User: What is the target, and where does the binder sit on it?

Reply: The target is an S-Ena type endospore appendage protein from Aneurinibacillus aneurinilyticus. The site spans strands and loops rich in threonine, whose small side chain offers both a methyl group for packing and a hydroxyl for hydrogen bonding. Nothing here has been assayed, so all structures and effects on binding are a model's predictions.

User: The binder is a nanobody, and I number both chains sequentially.

Target: MGCKDGMGFTCCPEKEFVQDKLCCDIRLTTTTATTVYILDSSIACAGLFASGMIKNCNTAVTDTLTVTFLRGTTTIRTITIPAGGCAAFTVSGFDTINVVAAAATPEAPAVGEICITPRYRIG

Starting nanobody: QVQLQESGGGLVQAGGSLRLSCAASGSGFIIVYMGWYRQAPGKQREFVAISISETTLYAGSVKGRFTISRDNAKNTVYLQMNSLEPEDTAVYYCNVFWRRENYWGQGTQVTVSA

What holds them together at the outset?

Reply: In the model, the binder's Tyr33 lies against the target's Ala33, Thr68, Asn98 and Val100, and its Ile52 meets the target's Thr66 and Val100. Framework residues Tyr37, Phe47 and Trp104 gather around the target's Thr31 and Thr32, while CDR3 reaches the target's Thr32, Ala33, Ile38 and Thr73.

User: Each candidate makes one replacement in the parent sequence, meaning the best design so far. What happens with asparagine in place of Ile30, in the binder's CDR1?

Reply: The modelled interface improves, and Asn30 is carried forward. Both side chains only graze the target's Thr73, so the contacts don't explain the gain. A polar amide may suit this peripheral position better than a hydrophobic group with little to bury itself against.

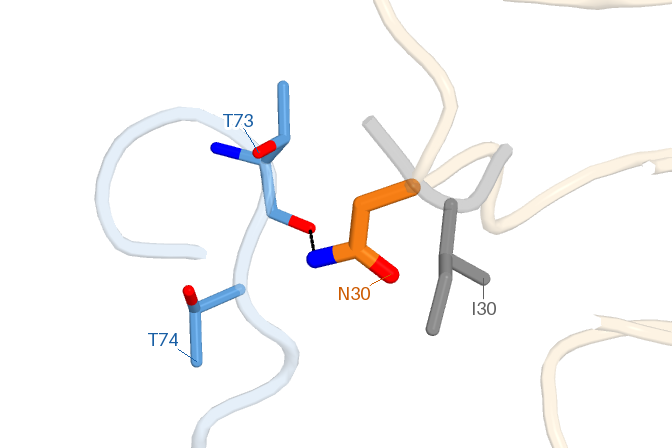
Asparagine in place of Ile30 near the target's Thr73 and Thr74, with the old side chain gray, the new one orange and target residues blue. Only one of the repeated predictions is pictured each time, with dashes for its possible hydrogen bonds; the description keeps to bonds found in a majority of the models.

User: And phenylalanine in place of Ile52, in CDR2?

Reply: This replacement improves the modelled interface and joins the parent sequence. Like isoleucine, the ring rests on the target's Thr66 and Val100, and its broader face probably covers their methyl groups better. Elsewhere, the binder's Val32, Ile50 and Ser53 gain packing on the target's Thr73, Val100 and Thr75, respectively. The binder's Tyr33 loses its hydrogen bond to the target's Thr68, and Tyr37 loses one to the backbone of the target's Thr31, so the added packing seems to outweigh those losses.

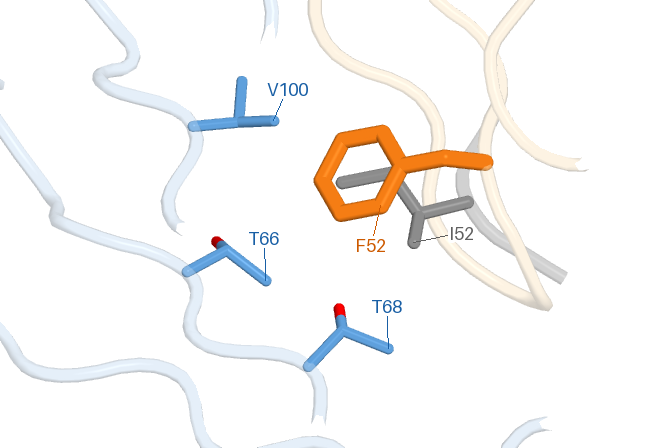
Phenylalanine in place of Ile52, with the target's Thr66, Thr68 and Val100.

User: What about tyrosine in place of Arg99, in CDR3?

Reply: The modelled interface deteriorates sharply, so Arg99 stays. Neither residue holds a steady contact with the target, and the binder's Tyr37 even regains its bond to the backbone of the target's Thr31. The contacts leave this result unexplained.

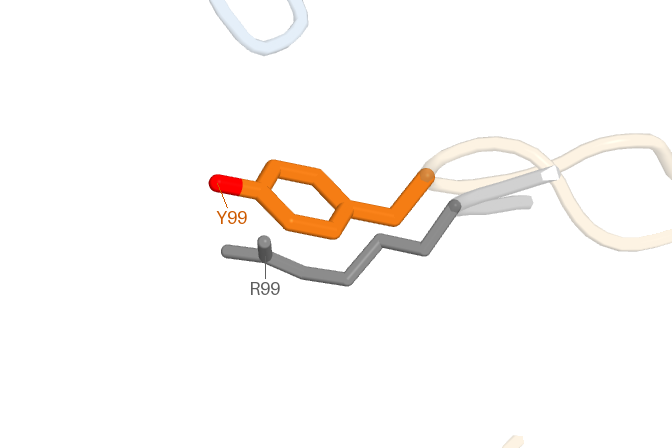
Tyrosine in place of Arg99, with no target residue close enough to draw.

User: How does asparagine in place of the binder's Val32 fare?

Reply: It makes the modelled interface deteriorate. Valine in this CDR1 position packs against the target's Thr73, whereas asparagine only brushes the target's Leu70 and Thr75. The likely cost is giving up a small nonpolar contact for an amide that finds no hydrogen-bond partner.

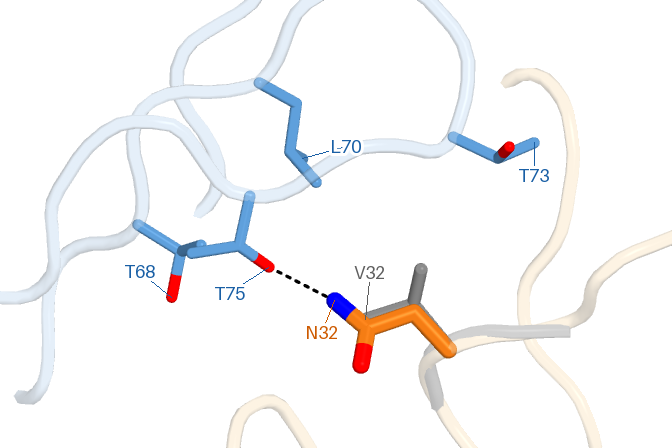
Asparagine in place of Val32, with the target's Thr68, Leu70, Thr73 and Thr75.

User: Next door, what does asparagine in place of the binder's Tyr33 do?

Reply: The deterioration of the modelled interface is large. In the parent sequence, tyrosine covers the target's Ala33, Asn98 and Val100 and hydrogen bonds to that Asn98. With asparagine, the nanobody can no longer be placed reliably. A short polar side chain presumably cannot span the surface that the ring covers.

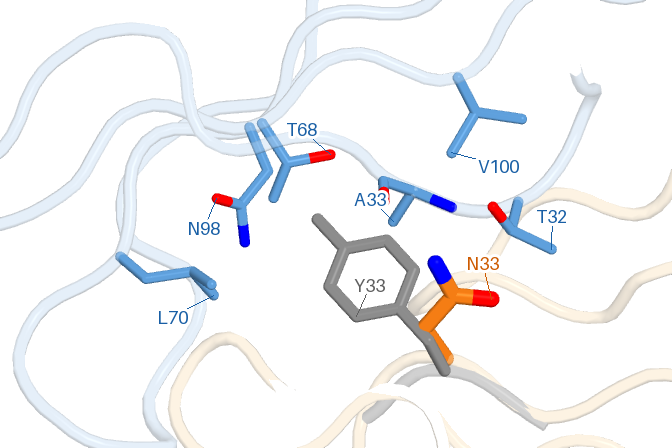
Asparagine in place of Tyr33, laid onto the earlier design's pose, with the target's Thr32, Ala33, Thr68, Leu70, Asn98 and Val100.

User: Suppose the binder has phenylalanine in place of Asn30.

Reply: Then the modelled interface deteriorates severely. Asparagine makes only glancing contact with the target's Thr73, yet phenylalanine leaves the binding orientation uncertain. There are no dependable new contacts to read, but a bulky hydrophobic ring may disturb CDR1 at this edge.

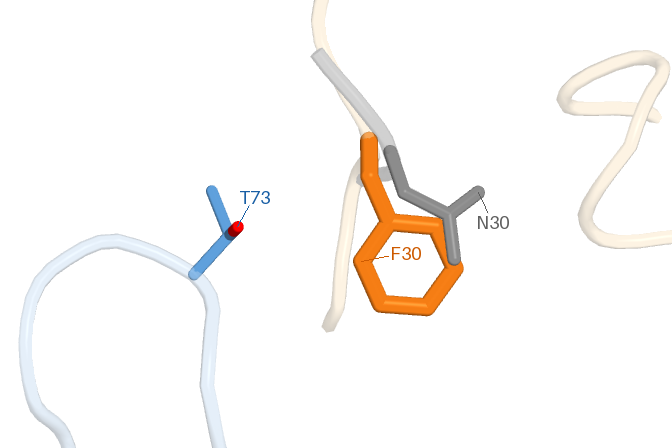
Phenylalanine in place of Asn30, laid onto the earlier design's pose, with the target's Thr73.

User: What comes of threonine in place of Ser53, in CDR2?

Reply: The modelled interface deteriorates, and serine is retained. Serine both packs against and hydrogen bonds to the target's Thr75, while threonine keeps only the packing. It still has a hydroxyl, but its extra methyl may prevent that group from pointing toward its partner.

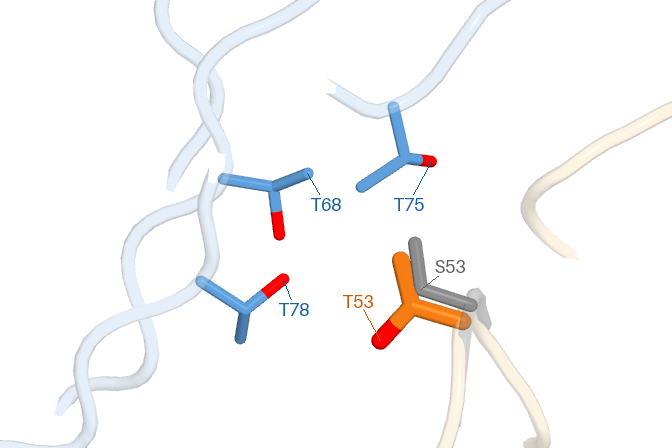
Threonine in place of Ser53, with the target's Thr68, Thr75 and Thr78.

User: And isoleucine in place of the binder's Tyr33?

Reply: With this candidate the modelled interface deteriorates greatly. No reliable arrangement emerges to replace tyrosine's contacts with the target's Ala33, Asn98 and Val100. Since asparagine also fares badly here, hydrophobicity alone seems insufficient, and the position may need the reach and flat shape of a ring.

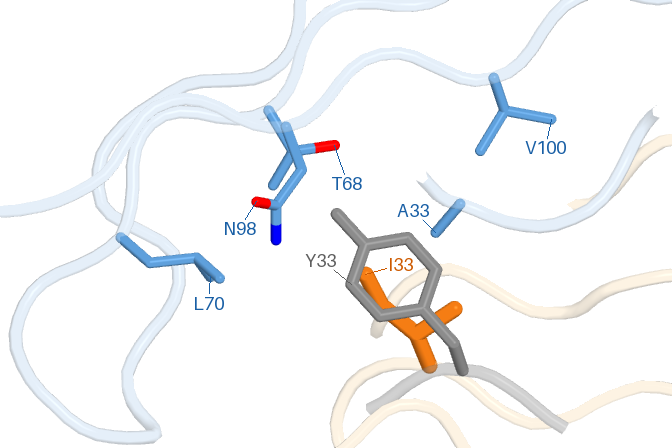
Isoleucine in place of Tyr33, with the target's Ala33, Thr68, Leu70, Asn98 and Val100.

User: What does tryptophan in place of Phe97 do in CDR3?

Reply: It brings a steep deterioration in the modelled interface. Phenylalanine sits on the target's Ala33 and Thr34, whereas tryptophan keeps Ala33, leaves Thr34 and reaches the target's Leu70 and Asn98. The nanobody shifts, separating its Val32 from the target's Thr73 and its Arg100 from the target's Thr35. The larger ring appears to fit only at its neighbors' expense.

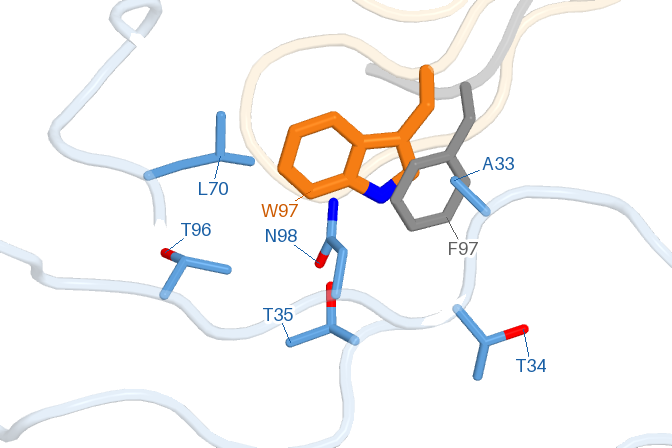
Tryptophan in place of Phe97, with the target's Ala33, Thr34, Thr35, Leu70, Thr96 and Asn98.

User: How about isoleucine in place of the binder's Ser53?

Reply: Here the modelled interface deteriorates heavily. Isoleucine cannot make serine's hydrogen bond to the target's Thr75, and the complex has no trustworthy predicted geometry. Together with the threonine candidate, this suggests a tight spot that suits a small, unbranched side chain with a hydroxyl.

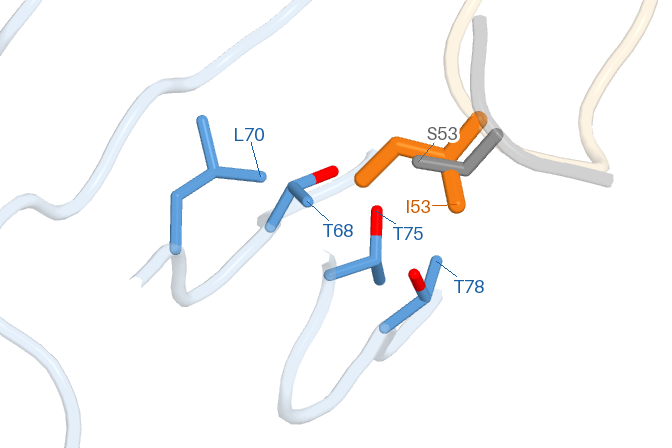
Isoleucine in place of Ser53, laid onto the earlier design's pose, with the target's Thr68, Leu70, Thr75 and Thr78.

User: What if the binder has isoleucine in place of Asn30, restoring the original residue?

Reply: The modelled interface deteriorates, so Asn30 remains. Again, either residue just skims the target's Thr73, and the contacts offer no reason. The preference for asparagine does hold both with and without the binder's Phe52.

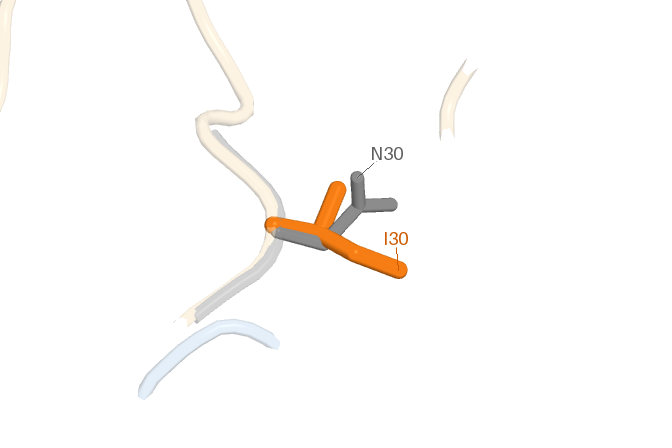
Isoleucine in place of Asn30, with no target residue close enough to draw.

User: What happens with histidine in place of the binder's Trp98, in CDR3?

Reply: The modelled interface improves, and His98 enters the parent sequence. Tryptophan touches the target's Thr73 in the starting design but by now has no steady contact, and histidine meets that threonine only lightly. Elsewhere, framework Gln44 gains a hydrogen bond to the target's Glu107. Shedding a large, poorly buried ring may help the loop settle, though the local contacts say little.

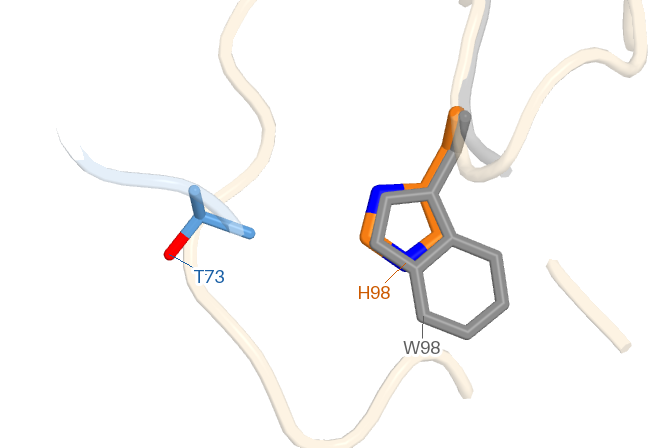
Histidine in place of Trp98, with the target's Thr73.

User: With that histidine present, what about tyrosine in place of the binder's Arg99?

Reply: This time the modelled interface is essentially unchanged, and Arg99 is kept. Arginine still has no steady partner, while tyrosine now rests on the target's Thr73. The same replacement is very costly beside the binder's Trp98, so its effect seems to depend on the neighboring residue.

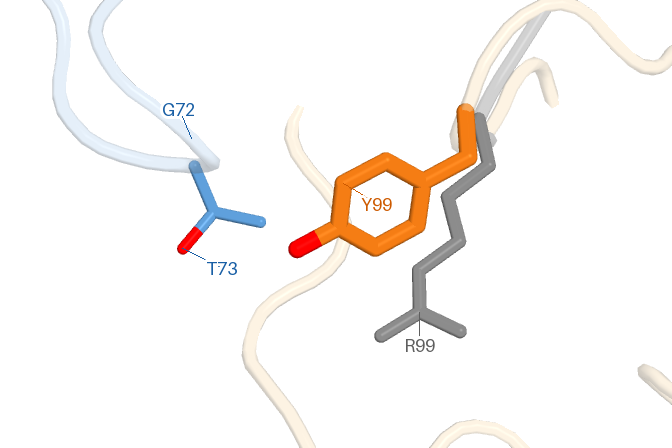
Tyrosine in place of Arg99, with the target's Gly72 and Thr73.

User: And histidine in place of Asn95, at the base of CDR3?

Reply: The modelled interface holds about level, so the parent sequence stands. Histidine packs against the target's Thr32, which asparagine scarcely reaches. However, the binder's Ile50 and Phe97 lose their packing on the target's Val100 and Thr34, respectively, and Gln44 loses its bond to the target's Glu107. The gain and losses may cancel.

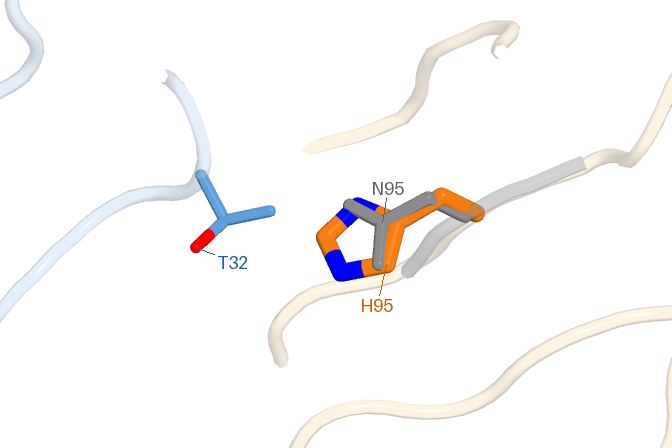
Histidine in place of Asn95, with the target's Thr32.

User: What does phenylalanine in place of the binder's Tyr33 do?

Reply: It leaves the modelled interface much the same and is not carried forward. The ring still covers the target's Ala33, Asn98 and Val100 and adds Thr68, while the binder's Val32 gains the target's Leu70. The hydrogen bond to the target's Asn98 disappears, as does the one from the binder's Gln44 to Glu107. Set beside asparagine and isoleucine, this suggests that the ring matters more than its hydroxyl.

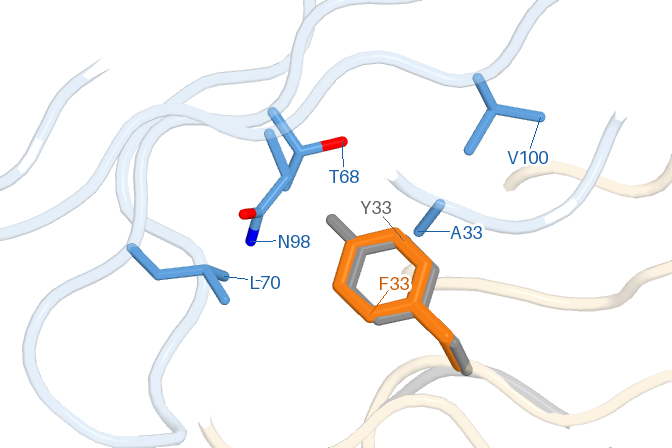
Phenylalanine in place of Tyr33, with the target's Ala33, Thr68, Leu70, Asn98 and Val100.

User: How does isoleucine in place of Thr55 fare, in CDR2?

Reply: There is no appreciable change in the modelled interface, and threonine stays. It lightly touches the target's Thr66 and Thr78, whereas isoleucine packs against Thr78 alone. The bond from the binder's Gln44 to the target's Glu107 vanishes again without a net penalty, so it is probably a minor contributor.

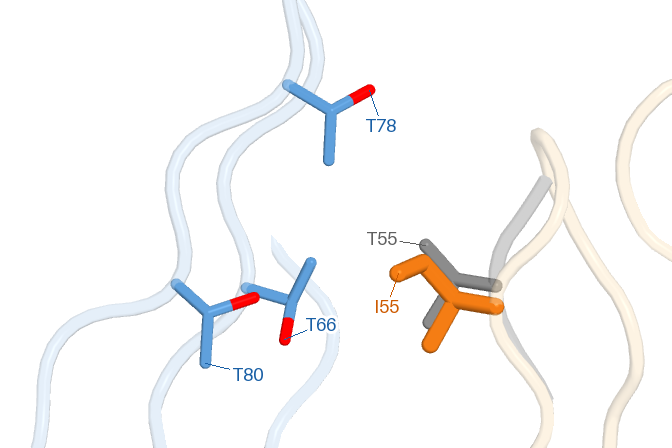
Isoleucine in place of Thr55, with the target's Thr66, Thr78 and Thr80.

User: And histidine in place of the binder's Asn102, in CDR3?

Reply: The modelled interface deteriorates, so the replacement is dropped. Both residues lie against the target's Thr32, and histidine adds a hydrogen bond to the backbone of the target's Ala33. The contacts don't account for the decline, and an extra bond alone does not guarantee a better prediction.

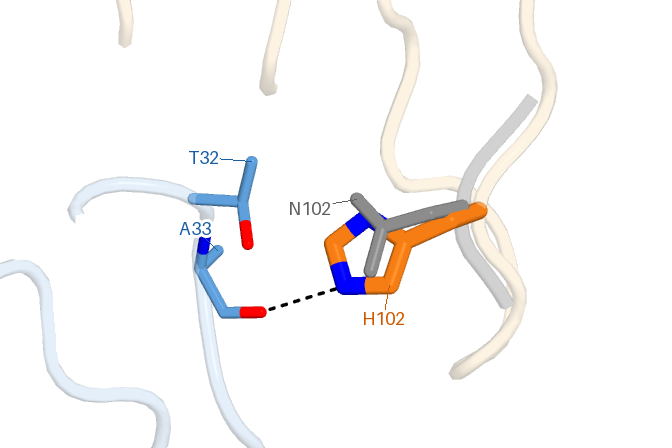
Histidine in place of Asn102, with the target's Thr32 and Ala33.

User: Which design comes out best overall?

Reply: The one carrying Asn30, Phe52 and His98. Its modelled interface is confidently predicted and greatly improved over the start.

Final nanobody: QVQLQESGGGLVQAGGSLRLSCAASGSGFNIVYMGWYRQAPGKQREFVAISFSETTLYAGSVKGRFTISRDNAKNTVYLQMNSLEPEDTAVYYCNVFHRRENYWGQGTQVTVSA

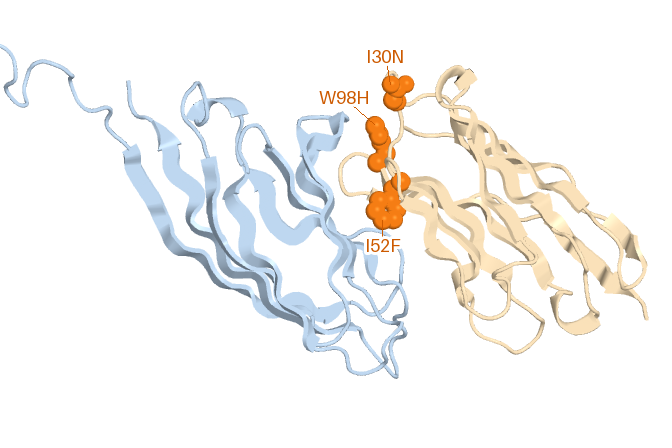
The whole final complex, with the target pale blue, the binder pale orange and side chains that differ from the start as orange spheres.

User: So what does this target want from a binder?

Reply: The predictions favor aromatic rings fitted to its small side chains: tyrosine or phenylalanine at binder position 33 over the target's Ala33, Asn98 and Val100, phenylalanine at 52 over Thr66 and Val100, and phenylalanine at 97 over Ala33 and Thr34. Beside these, they favor the binder's small nonpolar Val32 against the target's Thr73 and its Ser53 hydrogen bonding to Thr75. The binder's Tyr37, Phe47 and Trp104 hold the target's Thr31 and Thr32, though no candidate tests them.

At the edges, the predictions prefer the smaller, polar Asn30 and His98 in the binder, and asparagine over histidine at its position 102. They argue against losing the ring at binder position 33, enlarging it at 97, branching at 53, an amide at 32, hydrophobic bulk at 30, and tyrosine at 99 next to tryptophan at 98.